# Fitting a nanobody to a Bacillus BIG2 domain

How does a binder cover greasy side chains while satisfying the charged and polar groups beside them? That is the problem posed by this site on a BIG2 domain-containing protein from Bacillus manliponensis, where leucine, valine and isoleucine lie among lysine, arginine, histidine and acidic residues.

The target sequence: MTPLQSKLSSRIATSYAKIYKTPNYHSSLPSSVTPVIGIYVNLEKLKVKIGHTVSVSAAVLPLHATNTKITWKNMHPHIASMKVQGNTATVTGKQAGQAVLIATTADNGFRDLCIVHVQPYMTKRD

The starting nanobody: QVQLVESGGGLVQPRGSLRLSCAASGFIPRFYAYSWYRQAPGKEREMVSTIFISTGATNYSDSVKGRFTISRDNAKNTVYLHMNSLKPEDTAVYYCNAVSRYGDPWGQGTQVTVSS

A model of the two together, with the target as the first chain:
């Protein structure tokens, strides 16, 4: 709860309060809509070697929100490539360096980030 | 709420140098990275350089490696692009971009023109 609230915008905190404290909360179609109140990326830092592949996932909060669609954006495609399936980004290291990945909810536009650290391929301790 | 303002562009001769500045003002959120992009007439906007705030790591496009340097002044909330050995191919509008959890604002751009 607390970590999710620290990631939420003030607009979502206000929406949550309105949903639960509005006198006519259950009197119209809004009661059938569960808004997104946050997003959580399971790895804020992702390490990967050049040529190797790892995955990072995002979750919409609450899980039963009406619109759970998430999009992923890769700000540095020359450093790491990304293939998206649903809420999971599969990341392949291309060049040593760092890249920003951004997950964004379709509903209310919540964002969370993963910083990809692409490491040189090293197979032994020299 | 946050605004990025680029400055330092202008007309310069080949092999000359310029320093671009990108100043953040207003309510400044935590930025994870600053980037310089450029867009020449008739071309797509392309990444030039990125600096990661927590690690200090930098990325450069192949076209500018060894000629351009990105740096940051933490106290001034300002990012610089030091451009050396300028070529006519570097002529473009240069844009500053930054990434936060709340958005990735863009500046309005500054024109760099390298005479041919």
């Amino acid at each position: 709860m607390t970590p999710l609230q620290s990631k939420l915008s003030s607009r979502i905190a206000t929406s949550y309060a309105k949903i639960y404290k509005t006198p006519n909360y259950h009197s119209s179609l809004p009661s059938s809509v569960t808004p997104v109140i946050g997003i959580y990326v399971n790895l804020e830092k992702l390490k990967v070697k050049i040529g190797h592949t790892v995955s990072v996932s995002a979750a919409v909060l609450p899980l039963h929100a009406t619109n759970t669609k998430i999009t992923w954006k890769n700000m540095h495609p020359h450093i790491a490539s990304m293939k998206v399936q649903g809420n999971t980004a599969t990341v392949t290291g291309k060049q040593a360096g760092q890249a920003v990945l951004i997950a964004t909810t379709a509903d209310n536009g919540f964002r969370d980030l993963c910083i990809v650290h692409v490491q040189p391929y090293m197979t032994k301790r020299d | 709420q946050v605004q990025l303002v680029e400055s330092g562009g202008g007309l310069v001769q080949p092999r000359g140098s310029l320093r671009l500045s990108c100043a953040a003002s207003g309510f400044i959120p935590r930025f994870y990275a600053y980037s310089w992009y450029r867009q020449a007439p008739g071309k797509e906007r392309e990444m030039v350089s990125t600096i990661f705030i927590s690690t200090g790591a930098t990325n450069y496009s192949d076209s500018v490696k060894g000629r351009f340097t990105i740096s940051r002044d933490n106290a001034k909330n300002t990012v610089y692009l030091h451009m050396n050995s300028l070529k006519p191919e570097d002529t473009a509008v240069y844009y500053c971009n930054a990434v936060s959890r709340y958005g990735d604002p863009w500046g309005q751009g500054t024109q760099v023109t390298v005479s041919s």

All structures and binding outcomes here come from computation, not from experiment. Numbering runs sequentially along each chain, without an antibody scheme. Each variant makes its swaps in the running best, initially the starting nanobody, and is compared with it.

## F52Q and D104Q

Problem: Characterise the predicted binding outcome of F52Q with D104Q.

Solution: Greatly impaired binding is predicted. In the starting binder, F52 in CDR2 lies against target Q98, A99 and V100, while D104 in CDR3 forms salt bridges with target K73 and R111. The variant has no reliable modelled position on the target. It gives up an aromatic ring and a charge together, so neither loss can be singled out.

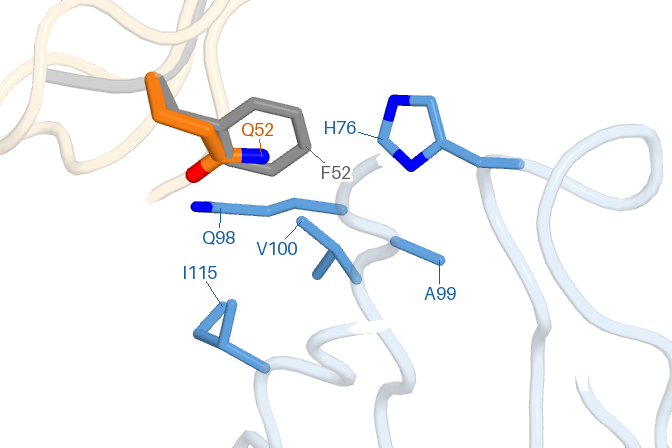
F52Q near target Q98, A99 and V100, with the variant laid onto the earlier pose, the old side chain gray, the new one orange and target residues blue. These views use one predicted model apiece and draw its polar contacts as dashes; only those that persist from model to model count as bonds in the text.

## F52Y

Problem: Is the F52Y variant predicted to hold the target more tightly?

Solution: Seemingly not; its predicted grip loosens sharply. Adding just a hydroxyl to the CDR2 ring that rests on target Q98, A99 and V100 leaves the binding geometry uncertain. The spot may lack room for it, or a hydrogen-bond partner.

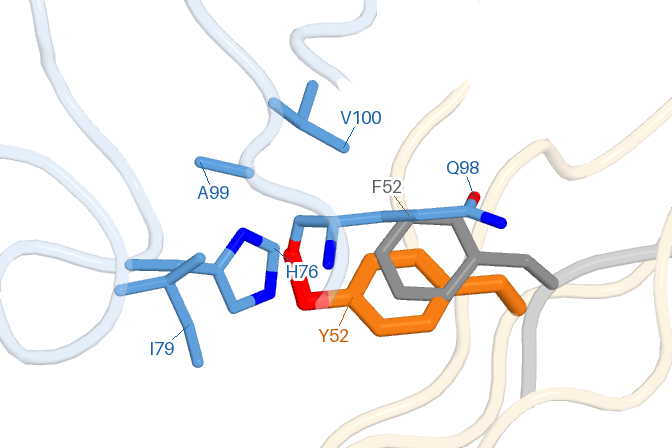
F52Y with target H76, I79, Q98, A99 and V100.

## V99L

Problem: Is predicted binding lower or higher after V99L?

Solution: Much lower. Binder V99 in CDR3 only grazes target M75, V100, I102, R111 and L113. Leucine might seem suited to this mostly greasy patch, yet the variant finds no convincing placement. Its longer, differently branched side chain may crowd the interface or disturb the loop.

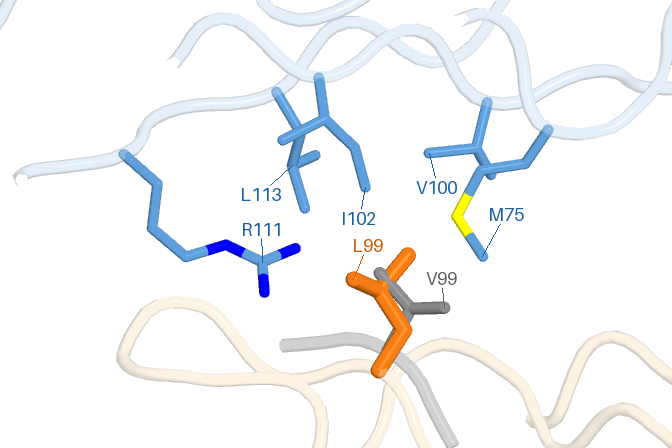
V99L with target M75, V100, I102, R111 and L113.

## S35N

Problem: Should the S35N variant be expected to bind worse than the running best?

Solution: No, it is predicted to bind better. Binder S35 in CDR1 scarcely reaches H76 in a target loop, whereas N35 hydrogen-bonds to it. The longer polar side chain plausibly closes the gap. S35N is carried forward.

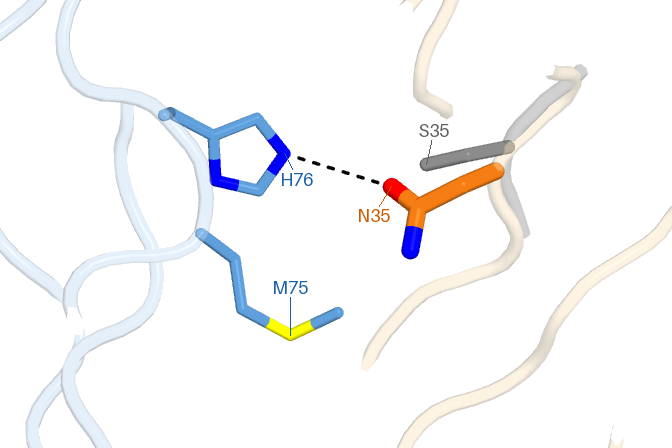
S35N with target M75 and H76.

## Y102L

Problem: Does Y102L improve predicted binding?

Solution: Yes, the prediction improves. Tyrosine and leucine at this CDR3 position both merely brush target R111, so the contacts do not explain the gain. Y102L joins S35N in the running best.

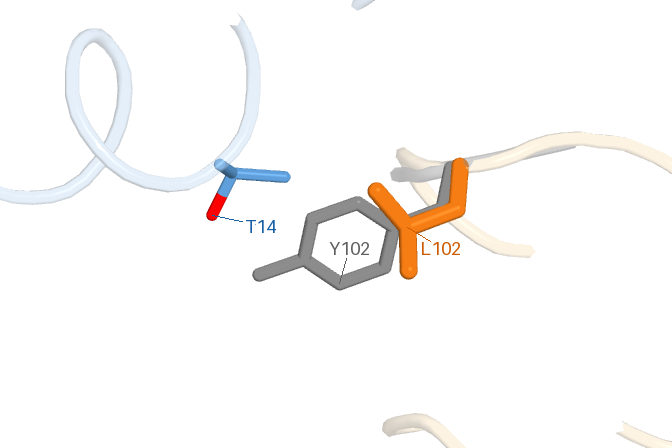
Y102L with target T14, the old binder laid onto the new pose.

## Y32H and N35Y

Problem: Characterise the expected effect of Y32H with N35Y.

Solution: Predicted binding is severely impaired. In CDR1 of the running best, Y32 rests on target L113 and I115, while N35, in this model, only skims target M75 and H76. The variant cannot be placed with confidence. Histidine may cover the greasy residues poorly, or tyrosine may be too bulky at 35.

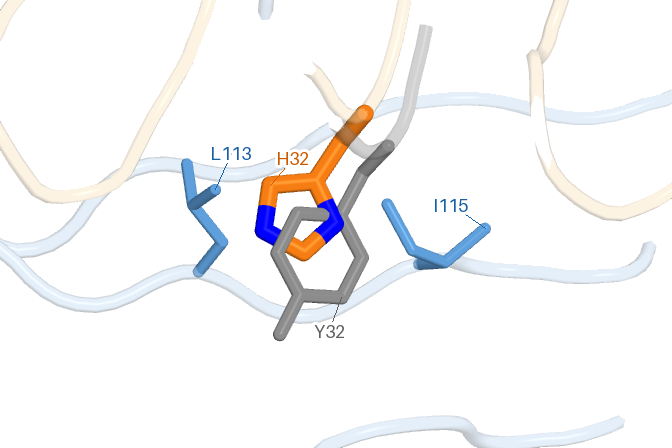
Y32H with target L113 and I115.

## N59P

Problem: Does the N59P variant hold on more tightly in the model?

Solution: Seemingly not; its modelled grip is far looser. Binder N59 in CDR2 leans on target I79 and hydrogen-bonds to the backbone of target Q98. With proline, no dependable arrangement emerges. Proline lacks the side-chain amide and restricts the binder's backbone, and either could matter.

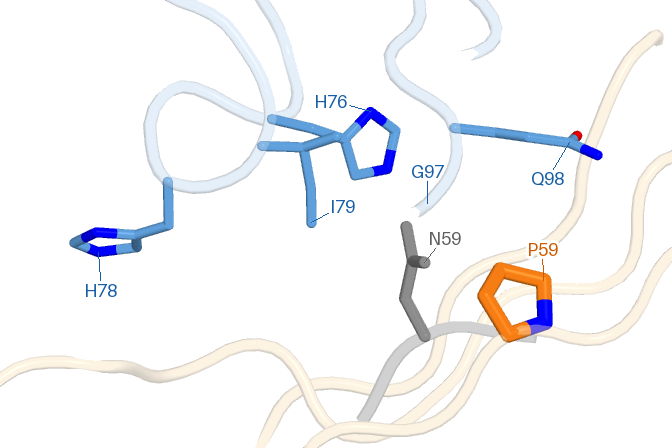
N59P with target H76, H78, I79, G97 and Q98.

## F52R and D104V

Problem: Is binding expected to be lower or higher after F52R with D104V?

Solution: Far lower, by prediction, with no trustworthy complex. Arginine puts a charge where binder F52 covers target Q98, A99, V100 and I115, while valine removes the acid paired with target K73 and R111. Both look chemically mismatched, but their effects cannot be separated.

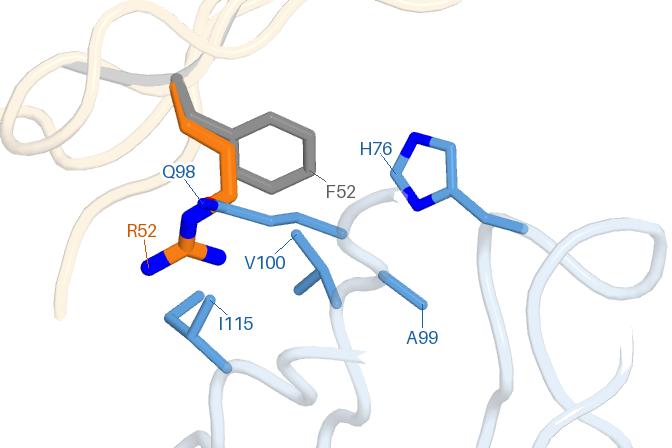
F52R near target Q98, A99, V100 and I115, with the variant laid onto the earlier pose.

## S100T and D104E

Problem: Should the variant with S100T and D104E be expected to bind worse than the running best?

Solution: Yes, it is predicted to bind far worse. In CDR3, T100 keeps serine's backbone hydrogen bond to target R111. E104 retains the salt bridges to target K73 and R111 and adds packing on target M75, I102 and R111. Binder R101 also gains a backbone hydrogen bond to that arginine. These contacts do not account for the drop: a busier interface need not be a better one.

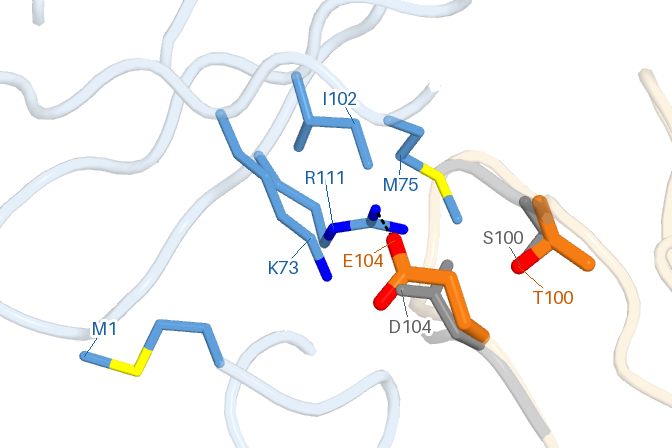
D104E and S100T with target K73, M75, I102 and R111, the old binder laid onto the new pose.

## S100A

Problem: Does S100A improve binding in the prediction?

Solution: No, it makes predicted binding worse. The binder's backbone hydrogen bond to target R111 survives, and binder R101 gains one too. The contacts leave the decline unexplained, though serine's hydroxyl might help shape CDR3.

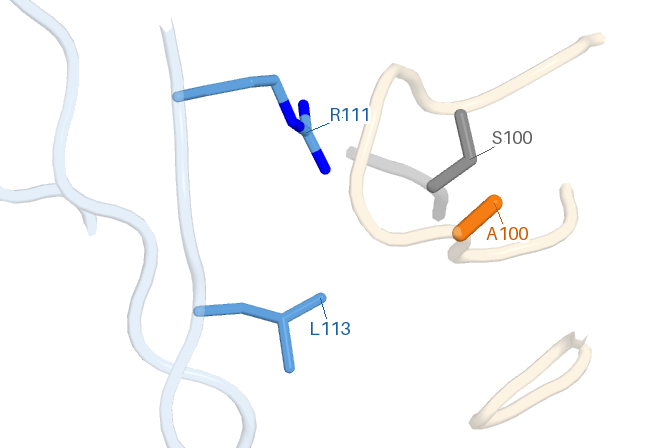
S100A with target R111 and L113.

## Y32F and T55E

Problem: Characterise the computed outcome of Y32F with T55E.

Solution: Predicted binding is essentially unchanged. Binder F32 stays on target L113 but loses tyrosine's contact with target I115. In CDR2, E55 keeps threonine's hydrogen bond to target Q98, gives up its packing there and forms a salt bridge with target K45. Gains and losses may cancel, and the running best stands.

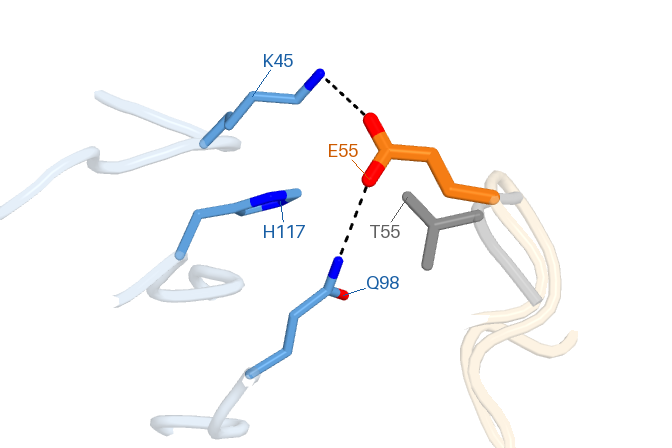
T55E with target K45, Q98 and H117.

## F52L

Problem: Is the F52L variant expected to grip the target more tightly?

Solution: Seemingly not; the predicted hold is much weaker, and its placement is uncertain. Leucine is hydrophobic but lacks the flat ring that binder F52 lays over target Q98, A99, V100 and I115. Together with F52Y, this suggests that shape matters here as well as greasiness.

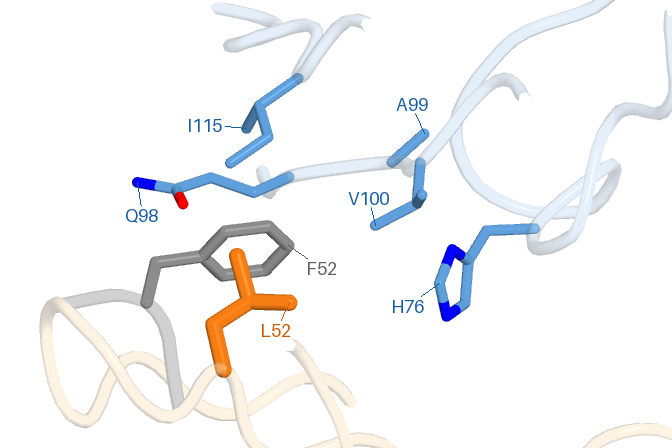
F52L with target H76, Q98, A99, V100 and I115.

## S54E and A57S

Problem: Is modelled binding lower or higher after S54E with A57S?

Solution: Higher. In CDR2, S54 has no lasting contact with the target, whereas E54 forms a salt bridge with target K45. Binder S57 sits against target Q98, as alanine does. The new charge pair is a plausible cause, but neither swap is tested alone. Both enter the running best.

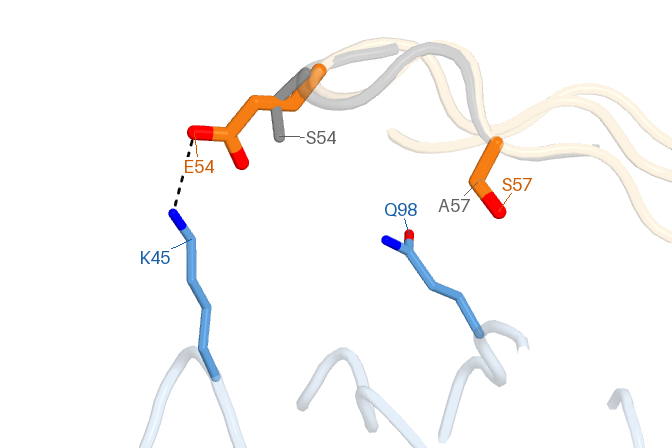
A57S and S54E with target K45 and Q98.

## S100Q

Problem: Should the S100Q variant bind worse than the running best, according to the model?

Solution: Yes, predicted binding is worse. As with alanine, the backbone hydrogen bond to target R111 persists and binder R101 adds one, so the contacts offer no explanation. Since smaller and larger replacements both do worse, serine may particularly suit this loop.

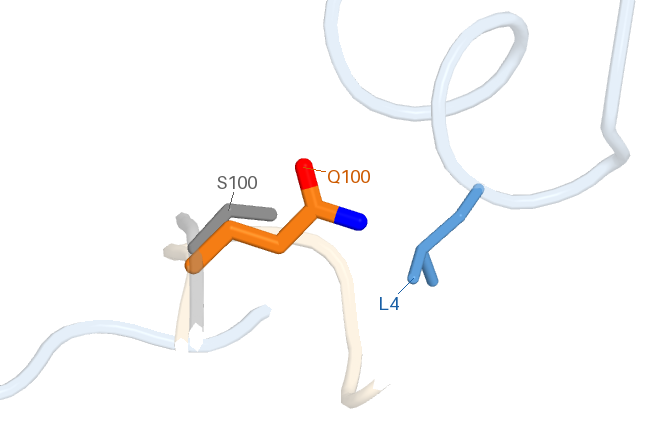
S100Q with target L4, the old binder laid onto the new pose.

## S100A and G103D

Problem: Does S100A with G103D improve predicted binding?

Solution: No, it is roughly neutral, and neither swap is kept. In CDR3, A100 retains the backbone hydrogen bond to target R111, and D103 forms one where glycine hardly touches. Binder R101 also bonds to R111 through its backbone but leaves target L113, while binder M47 settles against target H76. G103D may offset a cost of S100A, although that cost appears in an earlier running best.

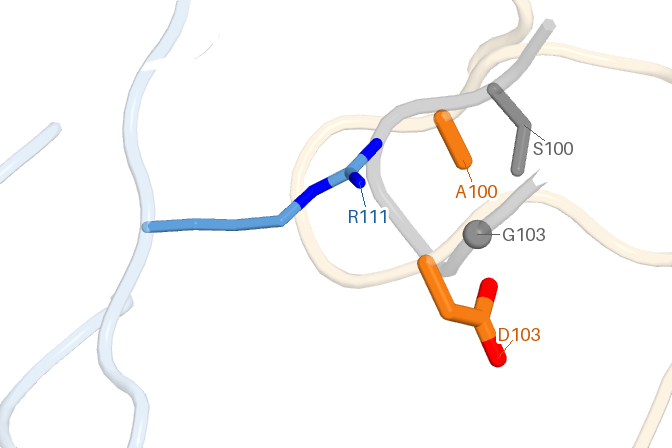
S100A and G103D with target R111.

## T50L and N59L

Problem: Characterise the predicted effect of T50L with N59L.

Solution: Modelled binding is greatly impaired, with no credible docking position. In CDR2, T50 packs against and hydrogen-bonds to target H76, while N59 contacts target I79 and bonds to the backbone of target Q98. Leucine side chains cannot make those hydrogen bonds, which may explain the loss without showing which swap matters more.

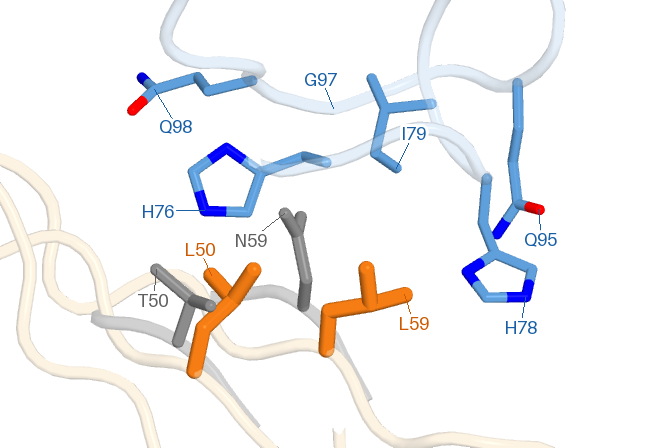
N59L and T50L with target H76, I79 and Q98.

## D104Y

Problem: Does the D104Y variant have a tighter predicted hold?

Solution: Seemingly not; its predicted grip loosens. Binder Y104 lies against target K73 and I102 but loses aspartate's salt bridges to target K73 and R111. Packing apparently does not repay the lost charge pairing.

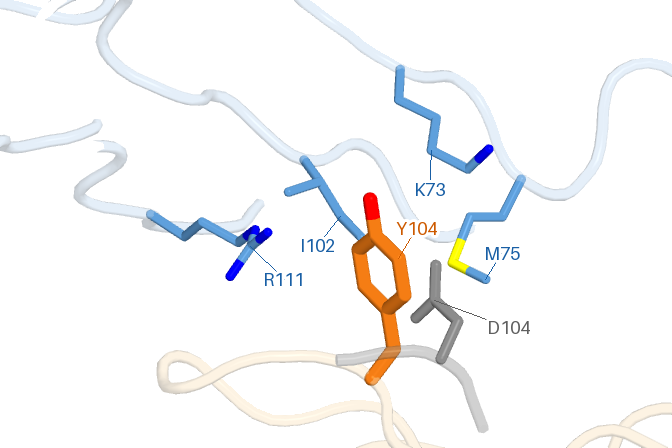
D104Y with target K73, M75, I102 and R111.

## What this target wants

The overall best design carries S35N, Y102L, S54E and A57S. It is predicted to bind far better than the start, with a confidently modelled interface.

Its sequence: QVQLVESGGGLVQPRGSLRLSCAASGFIPRFYAYNWYRQAPGKEREMVSTIFIETGSTNYSDSVKGRFTISRDNAKNTVYLHMNSLKPEDTAVYYCNAVSRLGDPWGQGTQVTVSS

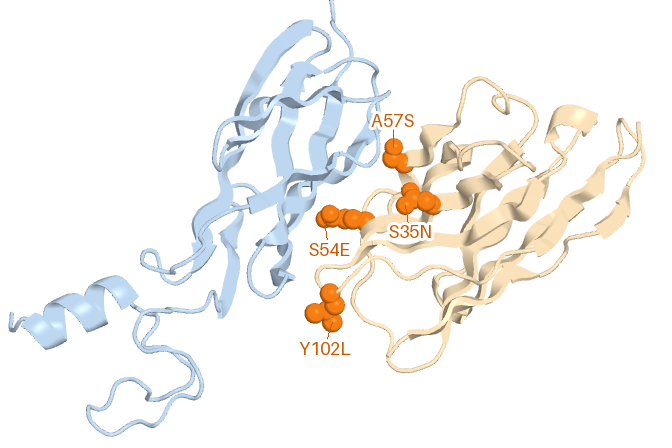
The final complex, with the target pale blue, the binder pale orange and side chains that differ from the start as orange spheres.

Over the target's strands, the predictions favor phenylalanine at binder 52, covering target Q98, A99, V100 and I115, and a compact valine at binder 99, against target M75. Binder Y32 covers target L113, and phenylalanine there appears tolerable alongside T55E.

Around these, the predictions favor modest polar side chains: binder N35 and T50 for target H76, and binder T55, S57 and N59 around target Q98. They also favor complementary charges, with binder E54 meeting target K45, binder D104 meeting target K73 and R111, and binder R101 meeting target E44 and D112, though R101 is never varied. Serine at binder 100 and leucine at 102 are preferred for reasons the contacts do not reveal.

The predictions argue against tyrosine or leucine at binder 52, leucine at 99, proline at 59, leucines at 50 and 59 together, and tyrosine at 104. Even conservative swaps call for caution, as F52Y and the pairing of S100T with D104E show.